Design review: a nanobody against a ComFB family protein from Pseudoalteromonas

The target is a late competence development ComFB family protein from an unclassified Pseudoalteromonas; the sequence below may be only one domain of it.

Target sequence: MSFYDDVHNYYEKLVTEEVIRQQLHQMYDSNLLADLCCTALNQLPPRYIRSDVDMAFYLSINEAEQMQNRAAAAIEVARSLISQRGTDAEYRQTPR

The site combines the loop at the start of the chain, from M1 to H8, with helical residues between E12 and C37. Its character changes along the way. The loop offers the aromatic rings of F3 and Y4, and the helices carry charge at E12, K13, E17 and R21, nonpolar side chains at V19, I20, L33 and A34, and polar groups at H25, Q26, S30 and N31.

The binder is a nanobody of 112 residues, numbered straight along the chain rather than by an antibody scheme. In the starting model, CDR1 lay over the loop and the first part of the helical surface, CDR2 reached I20, K13, E17, H25 and Q26, and CDR3 covered S30 to C37 as well as E12.

Starting binder: EVQLVESGGGLVQAGGSLRLSCVASGIIRHLYFMAWYRQPPGNERDWVATITDSIKDYADSVKGRFTVSRDNAKNTLYLQMNSLEPEDTATYYCWDLMYNIWGQGTLVTVSS

Predicted structure:
Amino acid sequence: MSFYDDVHNYYEKLVTEEVIRQQLHQMYDSNLLADLCCTALNQLPPRYIRSDVDMAFYLSINEAEQMQNRAAAAIEVARSLISQRGTDAEYRQTPR
Amino acid sequence: EVQLVESGGGLVQAGGSLRLSCVASGIIRHLYFMAWYRQPPGNERDWVATITDSIKDYADSVKGRFTVSRDNAKNTLYLQMNSLEPEDTATYYCWDLMYNIWGQGTLVTVSS
């Protein structure tokens, strides 16, 4: 069985794509990226799918846009929360 | 348990090519965001390339020479490195964002 047959949260795809769209992978080190994504996912209602399911069969154009907008907003909340913890001075591209 | 294992490193002359592989095992979920990093001798680890389902991005120093790709059916991430330069000498690591895990690395040495 492929591990892509398992149930997973579609917002993981949307959040990680937003990270690269905003070029955050170039700004934050690996630990901060992981913290950012965890924080963003906790702002979102889960949307579970099976790995082999094409979301295009289940989402209207309007729903897909709304989910992407929610993911982008969750990233902005996460960036704000991380900045409040004073980690800006410690930003690095050093892997951990 | 989830593990990443790199391979394909070695000694190559400047101008040459290598293809690195990173095999993921024990994975129980889709890997939406993976990356290659490298650590030159005596230096810190630097970002090289990132791949998601739909987007690839590269550090400026490798654009046009390196290509990241993956085969989801084989749980394998690749880095094709062309036109290698001595400055590309480093240990290359693969990384997955959602698990926040690293492989043990594979050494690439580019001689002039």
């Amino acid at each position: 069985m492929s591990f892509y047959d398992d149930v997973h949260n579609y917002y993981e795809k949307l959040v990680t794509e937003e990270v690269i769209r905003q070029q955050l992978h170039q700004m934050y080190d690996s630990n901060l990226l992981a913290d950012l994504c965890c924080t963003a996912l906790n702002q979102l209602p889960p949307r579970y799918i099976r790995s082999d399911v094409d979301m295009a069969f289940y989402l209207s154009i309007n729903e897909a846009e709304q989910m992407q907008n929610r993911a982008a907003a969750a990233i902005e909340v996460a960036r704000s929360l991380i900045s409040q913890r004073g980690t800006d001075a410690e930003y690095r591209q050093t892997p951990r | 348990e989830v593990q990443l294992v790199e391979s394909g490193g070695g000694l190559v002359q400047a101008g040459g090519s290598l293809r690195l592989s990173c095999v993921a095992s024990g994975i129980i979920r889709h890997l939406y965001f993976m990356a290659w990093y490298r650590q030159p001798p005596g230096n810190e680890r630097d970002w090289v390339a990132t791949i998601t389902d739909s987007i690839k991005d590269y550090a400026d120093s490798v654009k046009g020479r390196f290509t990241v790709s993956r085969d989801n059916a084989k749980n394998t991430l690749y880095l094709q490195m062309n036109s290698l330069e001595p400055e590309d000498t480093a240990t290359y690591y693969c990384w997955d964002l959602m698990y926040n895990i690293w492989g043990q690395g594979t050494l690439v040495t580019v001689s002039s």

Whether a swap helped was judged by how a structure prediction model scored the interface; the structures are computed too, and nothing was tested in the lab. Each trial was compared with the baseline, meaning the best design up to that point.

Trial 1 was F33T. F33, in CDR1, lay against the target's T16, V19 and I20. Following F33T, this binder was predicted to bind the target far more weakly, and the baseline stayed as it was. The model could not place the variant dependably, so T33 has no contacts to read. A likely reason is that threonine is smaller and more polar than phenylalanine, a poor trade beside V19 and I20.

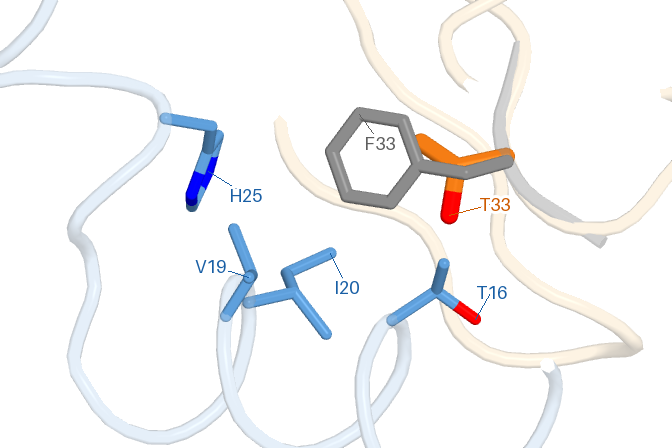
F33T laid onto the earlier design's pose, with target residues T16, V19, I20 and H25; the old side chain is gray, the new one orange and the target's residues blue. Throughout, dashed lines are the polar contacts of just the one model drawn; the text follows the consensus of the predictions, so the two can differ.

Trial 2 was S54D. S54, in CDR2, hydrogen-bonded to the target's E17. Given S54D, the model would expect binding that is essentially unaltered, so the swap was not carried forward. D54 formed a salt bridge with K13 but also sat close to E17, which has the same negative charge. The attraction and the repulsion may roughly have cancelled.

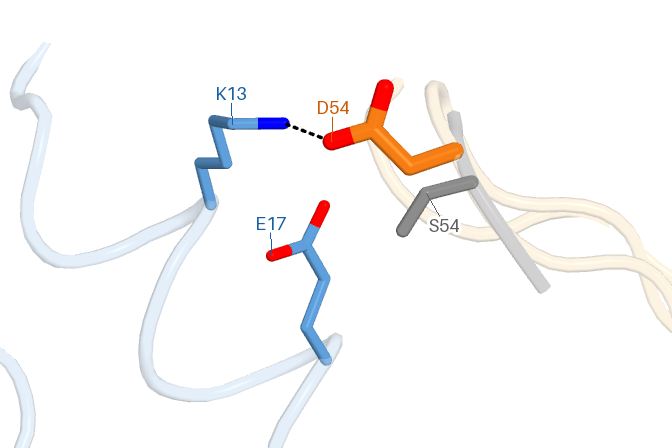
S54D, with target residues K13 and E17.

Trial 3 was M98L. M98, in CDR3, rested against the target's E12. Relative to the baseline, M98L made the predicted interaction with the target stronger, and L98 was carried forward. L98 kept the contact with E12 and added one with T16. Elsewhere, the side chains of H30 and N75 gained hydrogen bonds to the backbone of F3 and M1, and N75 also touched S2. The extra nonpolar contact at T16 may have helped, though the gains elsewhere could have contributed.

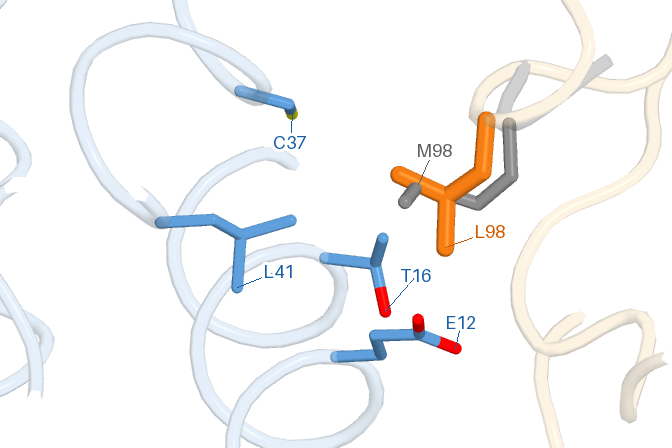
M98L, with target residues E12, T16, C37 and L41.

Trial 4 was F33S, at the CDR1 position seen in trial 1. In the new baseline, F33 touched the target's T16, V19 and H25. Here's the takeaway for F33S: predicted binding deteriorated, and F33 stayed. S33 made a hydrogen bond to T16, but the binder shifted on the target. R29 lost its salt bridge with E12, and I27 and H30 lost their contacts with F3, while Y37, T52 and D53 picked up new ones. One polar bond probably did not make up for the lost aromatic bulk.

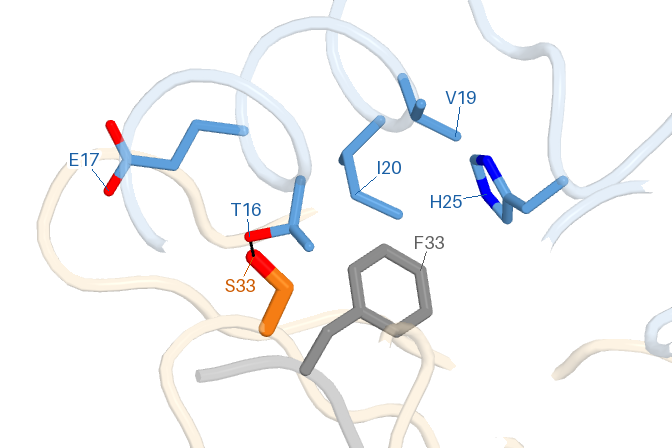
F33S, with target residues T16, E17, V19, I20 and H25.

Trial 5 combined F33N, S54F, I55V and L98R. In the baseline, F33 touched the target's T16, V19 and H25, S54 hydrogen-bonded to E17, I55 in CDR2 lay on I20, and L98 met E12 and T16. Here's what the four swaps together did to this binder: they lowered its predicted affinity by a large margin. None was kept. The model gave no reliable placement, so the contacts do not explain the drop, and it cannot be pinned on any one swap.

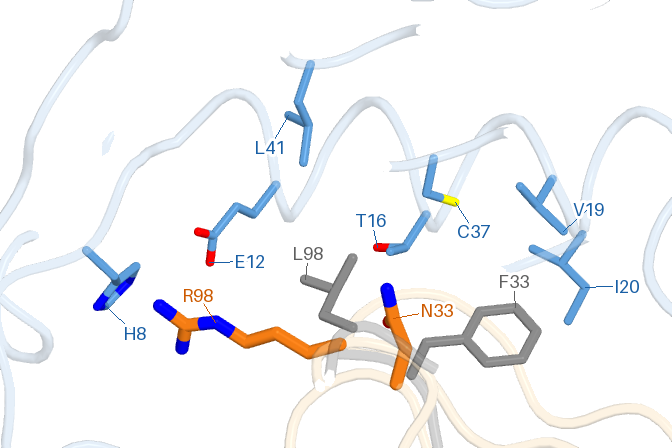
L98R and F33N laid onto the earlier design's pose, with target residues H8, E12, T16, V19, I20, C37 and L41.

Trial 6 combined I28Y, L31N, T50Q and W95S. In CDR1, I28 only grazed the target's M1, D6 and V7, and L31 lay on F3. T50 in CDR2 met I20, and W95 in CDR3 covered S30 and L33. The complex between the target and this variant was predicted to bind far less tightly than the baseline, which was retained. Again the placement was too uncertain to read. Losing the large W95 ring is one possible cause, but nothing here separates it from the other three.

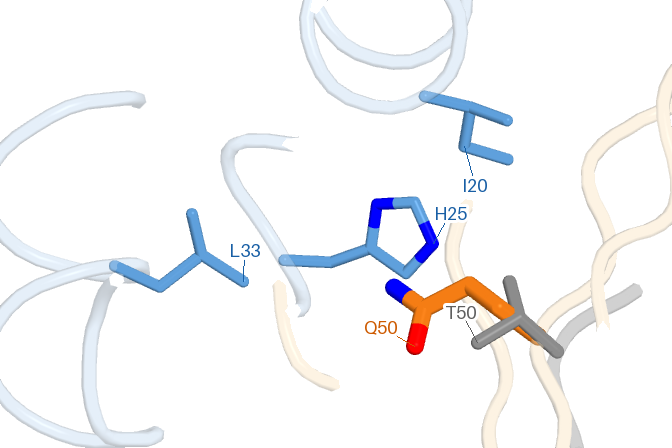
T50Q, with target residues I20, H25 and L33.

Trial 7 was Y32N. Y32, in CDR1, hydrogen-bonded to the target's H8 and lay against H8, E12 and K13. Following Y32N, this binder was predicted to bind the target more weakly, and Y32 stayed. N32 hydrogen-bonded to T16 instead, and the H30 and N75 bonds to the target's backbone were lost. F33 moved from H25 to I20, and I55 reached E17. Asparagine has no aromatic ring to cover H8, E12 and K13, which probably cost more than the new bond returned.

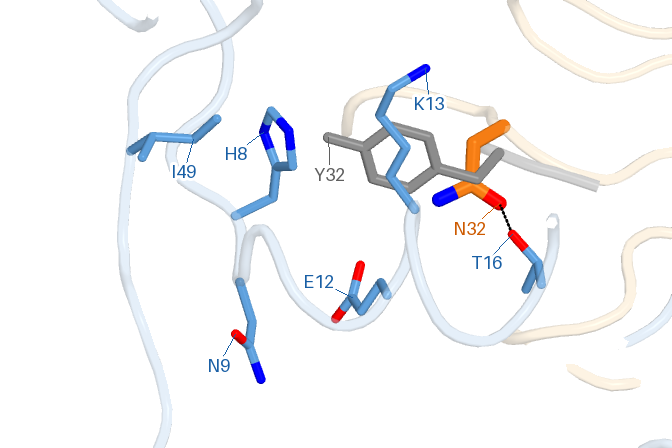
Y32N, with target residues H8, N9, E12, K13, T16 and I49.

Trial 8 combined Y32D, D53P, D57V and W95Y. Y32 made the contacts just described. In CDR2, D53 formed a salt bridge with the target's K13 and D57 hydrogen-bonded to H25 and Q26; in CDR3, W95 covered S30 and L33. Given these four swaps, the model would expect binding that is greatly diminished. The baseline held. No trustworthy placement came back, so the loss belongs to the group. Removing two acids that met polar or charged partners may have contributed.

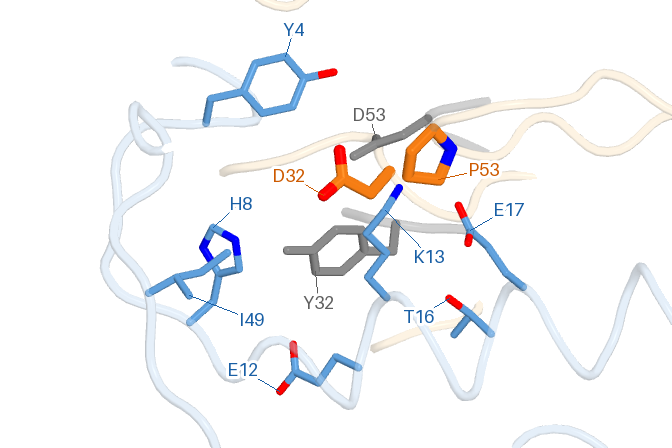
Y32D and D53P laid onto the earlier design's pose, with target residues Y4, H8, E12, K13, T16, E17 and I49.

Trial 9 was D57S. D57, in CDR2, hydrogen-bonded to the target's H25 and Q26. Relative to the baseline, D57S made the predicted interaction with the target weaker, and D57 stayed. S57 had no lasting contact with the target, and H30 and N75 lost their bonds to the backbone of F3 and M1, though F33 gained I20. Serine is shorter and uncharged, so it probably could not replace what the aspartate did at H25 and Q26.

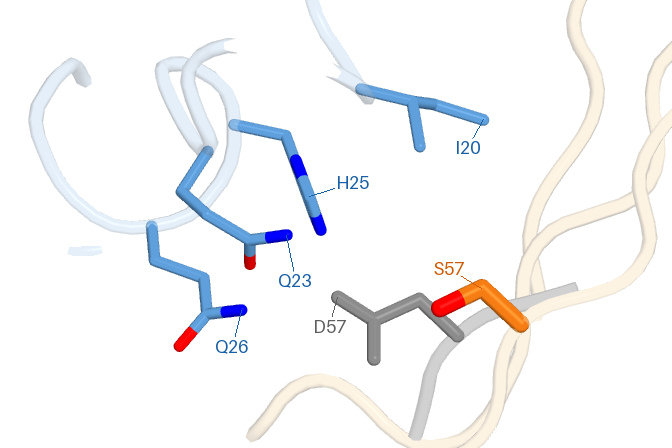
D57S, with target residues I20, Q23, H25 and Q26.

Trial 10 was F33V. F33 touched the target's T16, V19 and H25. Here's the takeaway for F33V: predicted binding held roughly steady, so the baseline was unchanged. V33 met T16, E17 and I20, and I55 reached R21. Against that, I27, H30 and L31 lost their contacts with F3, and D53 came near the like-charged E17. Valine is smaller than phenylalanine but still nonpolar, which may be why it fared better here than threonine or serine.

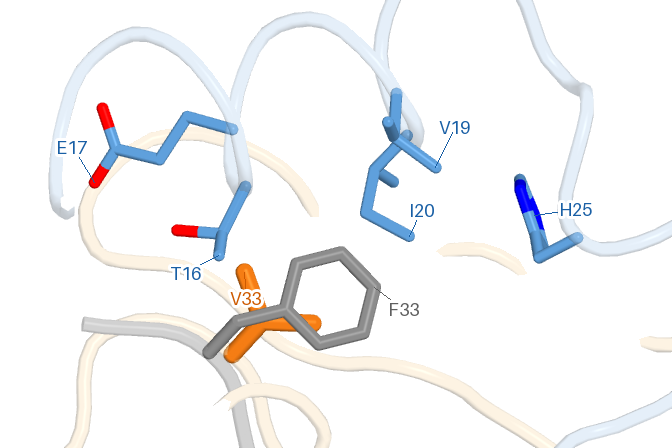
F33V, with target residues T16, E17, V19, I20 and H25.

Trial 11 combined H30Y, Y32W, F33S and N100L. H30 in CDR1 bonded to the backbone of the target's F3 and touched Y4 and H8. Y32 bonded to H8 and covered E12 and K13, F33 touched T16, V19 and H25, and N100 in CDR3 bonded to N31 and lay on A34. Here's what the set did to this binder: it lowered predicted affinity sharply, and none of it was kept. The placement was unreliable. F33S had already scored worse alone, but the other three swaps cannot be judged from this result.

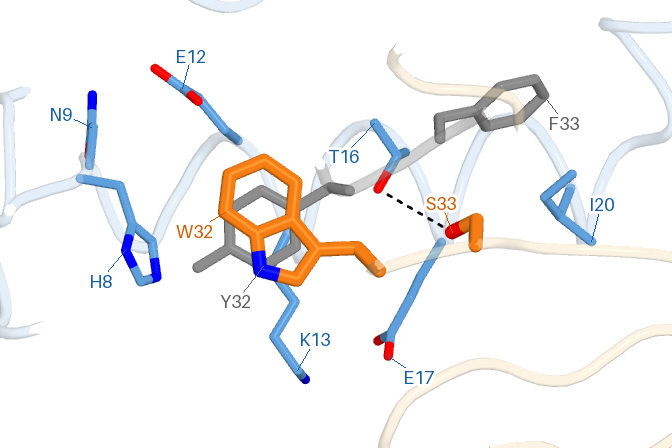
Y32W and F33S, with target residues H8, N9, E12, K13, T16, E17 and I20.

Trial 12 was I55L. I55, in CDR2, lay on the target's I20. The complex between the target and the I55L variant was predicted to bind about as tightly as the baseline, and I55 stayed. L55 kept the contact with I20, while T52 gained one with E17. The two side chains are similar in size and equally nonpolar, which fits the small effect.

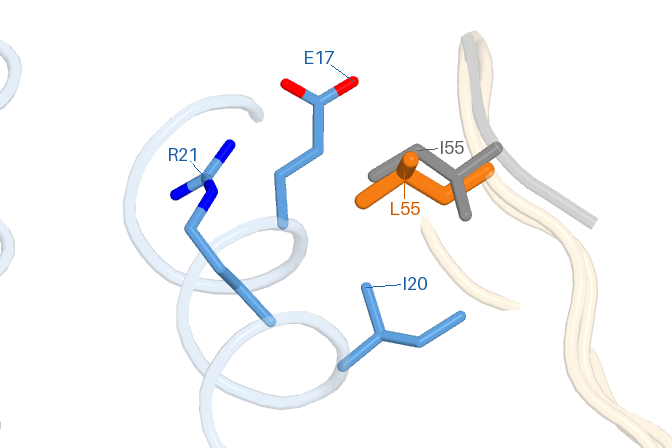
I55L, with target residues E17, I20 and R21.

Trial 13 was L31V. L31, in CDR1, lay against the target's F3. Following L31V, this binder was predicted to bind the target about as strongly as before, and L31 stayed. V31 had no lasting contact, H30 lost its bond to the backbone of F3, and F33 moved from H25 to I20 while I55 reached E17. The shorter valine probably fell short of F3, a contact that seems to have mattered little.

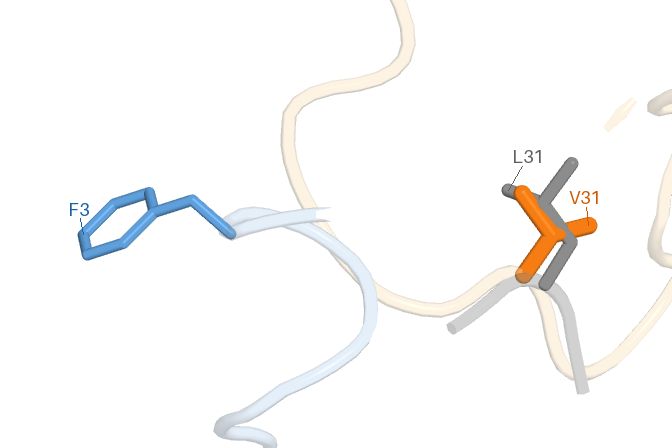
L31V, with target residue F3.

Trial 14 combined H30D, L31I, F33I and S54A. H30 bonded to the backbone of the target's F3 and touched Y4 and H8, L31 lay on F3, F33 met T16, V19 and H25, and S54 bonded to E17. Given this set, the model would expect binding that is severely diminished, and the baseline was left alone. With no dependable placement, the contacts offer no explanation. Aspartate at 30 would bring negative charge near the target's D6, a possible factor but not an isolated one.

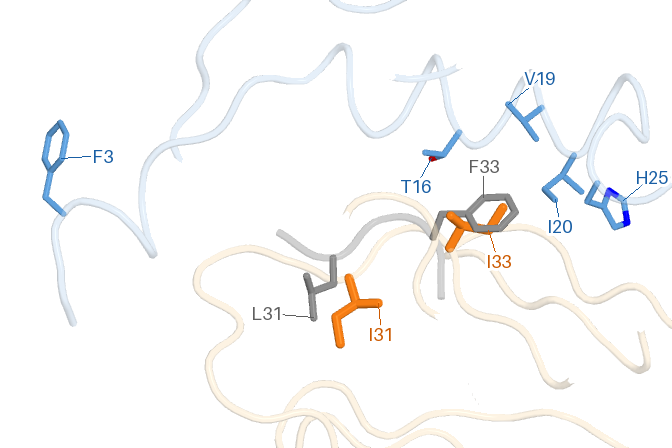
F33I and L31I, with target residues F3, T16, V19, I20 and H25.

Trial 15 was L98N. L98, the CDR3 residue kept from trial 3, touched the target's E12 and T16. Relative to the baseline, L98N made the predicted interaction with the target weaker, and L98 stayed. N98 hydrogen-bonded to E12 but no longer touched T16; F33 gained I20 and I55 gained E17. A polar side chain probably gave up more nonpolar contact than its bond repaid.

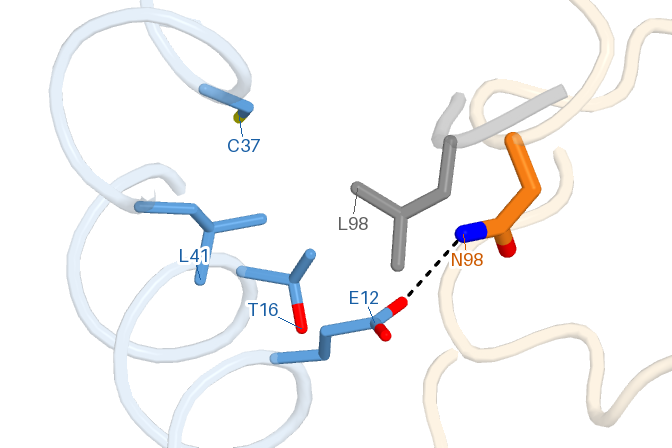
L98N, with target residues E12, T16, C37 and L41.

Trial 16 combined I28V, I55L, L98F and Y99R. I28 grazed the target's M1, D6 and V7, I55 lay on I20, L98 met E12 and T16, and Y99 in CDR3 had no lasting contact. Here's the takeaway for the set: predicted binding deteriorated, and none was adopted. F98 added L41 to its contacts and L55 added E17, while R99 still met nothing steadily. I27, H30 and L31 lost their contacts with F3, which may have contributed, but no single swap can be blamed.

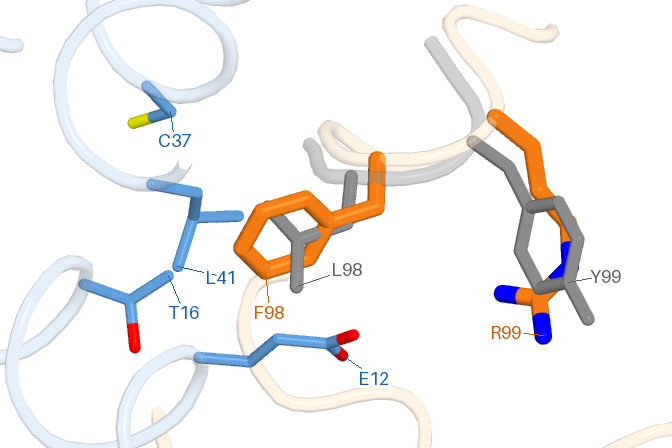
L98F and Y99R, with target residues E12, T16, C37 and L41.

Trial 17 was T50V. T50, in CDR2, touched the target's I20. Here's what T50V did to this binder: it raised predicted affinity, and V50 joined L98 in the baseline. V50 met both I20 and H25. F33 moved from H25 to I20, T52 and I55 reached E17, and L97 lost A34. Valine is close to threonine in size but fully nonpolar, which probably suits I20 better.

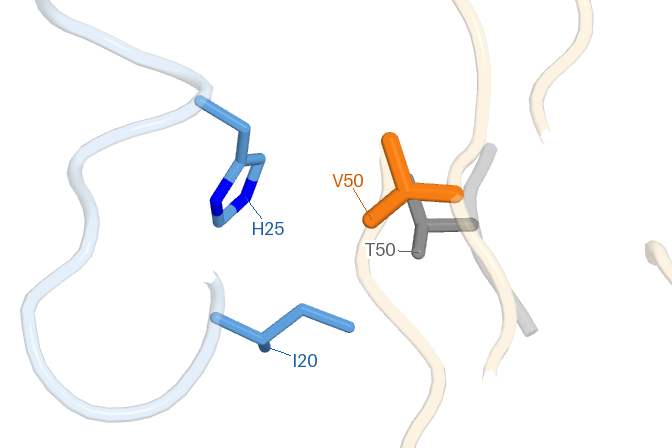
T50V, with target residues I20 and H25.

Trial 18 combined Y32W, D53I, S54D and I55L. Y32 bonded to the target's H8 and covered H8, E12 and K13. D53 now sat near D52 of the target, a like charge; S54 bonded to E17, and I55 touched E17 and I20. The complex between the target and this variant was predicted to bind more tightly than the baseline, and all four swaps were carried forward. W32 reached Y4, H8, E12, K13 and T16 and bonded to E12. I53 lay on K13, D54 formed a salt bridge with K13, and L55 added R21. R29 exchanged its salt bridge with E12 for a bond to the backbone of V7. Broader aromatic cover and the removal of a like charge may both have helped, but the four were not separated.

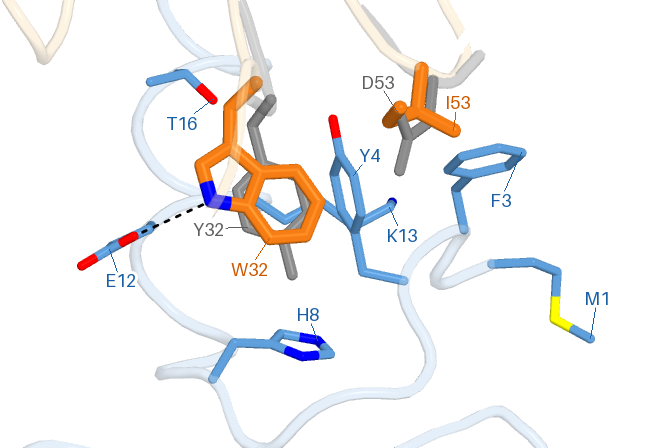
Y32W and D53I, with target residues M1, F3, Y4, H8, E12, K13 and T16.

The trial 18 design was the overall best, and its predicted binding was far stronger than the start's. It carries Y32W, T50V, D53I, S54D, I55L and M98L, and the model placed its interface with confidence.

Final binder: EVQLVESGGGLVQAGGSLRLSCVASGIIRHLWFMAWYRQPPGNERDWVAVITIDLKDYADSVKGRFTVSRDNAKNTLYLQMNSLEPEDTATYYCWDLLYNIWGQGTLVTVSS

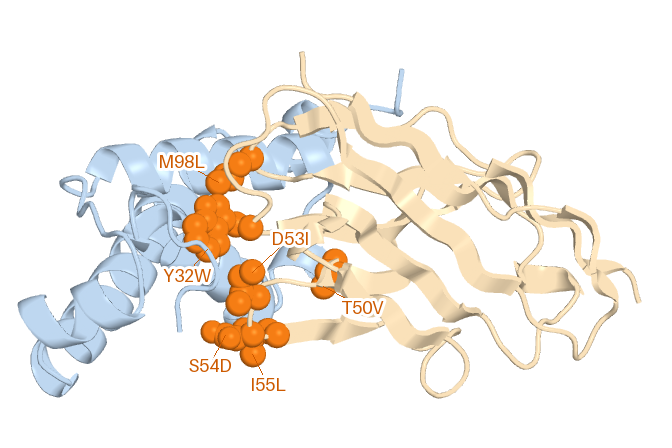
The whole final complex, with the target pale blue, the binder pale orange and the side chains that differ from the start as orange spheres.

For this target, the predictions favor nonpolar side chains in the middle of the interface. Position 33, facing T16, V19 and I20, wants phenylalanine or valine; threonine and serine each scored worse alone, while isoleucine and asparagine were tried only in groups. Position 50, against I20 and H25, favors valine over threonine. Position 98, beside E12 and T16, favors leucine over methionine, and asparagine lost ground there despite its bond to E12.

Position 32 appears to want a broad aromatic over H8, E12 and K13. Asparagine scored worse alone, and tryptophan appeared in one group that improved and one that failed, so its own effect is open. Position 57 should keep its aspartate for H25 and Q26, since serine lost that contact.

Around K13 and E17, the balance of charge matters, but the evidence is looser. Aspartate at 54 and leucine at 55 were each neutral alone and part of a better group later, while isoleucine at 53 was tested only in that group. Position 31 tolerated valine. W95 and N100 were changed only in groups that failed, so keeping them is caution rather than a proven need.

What to avoid, then, is a small polar side chain at 33 or 98, or the loss of the acid at 57. A single new hydrogen bond did not make up for lost nonpolar or aromatic contact at 32, 33 or 98.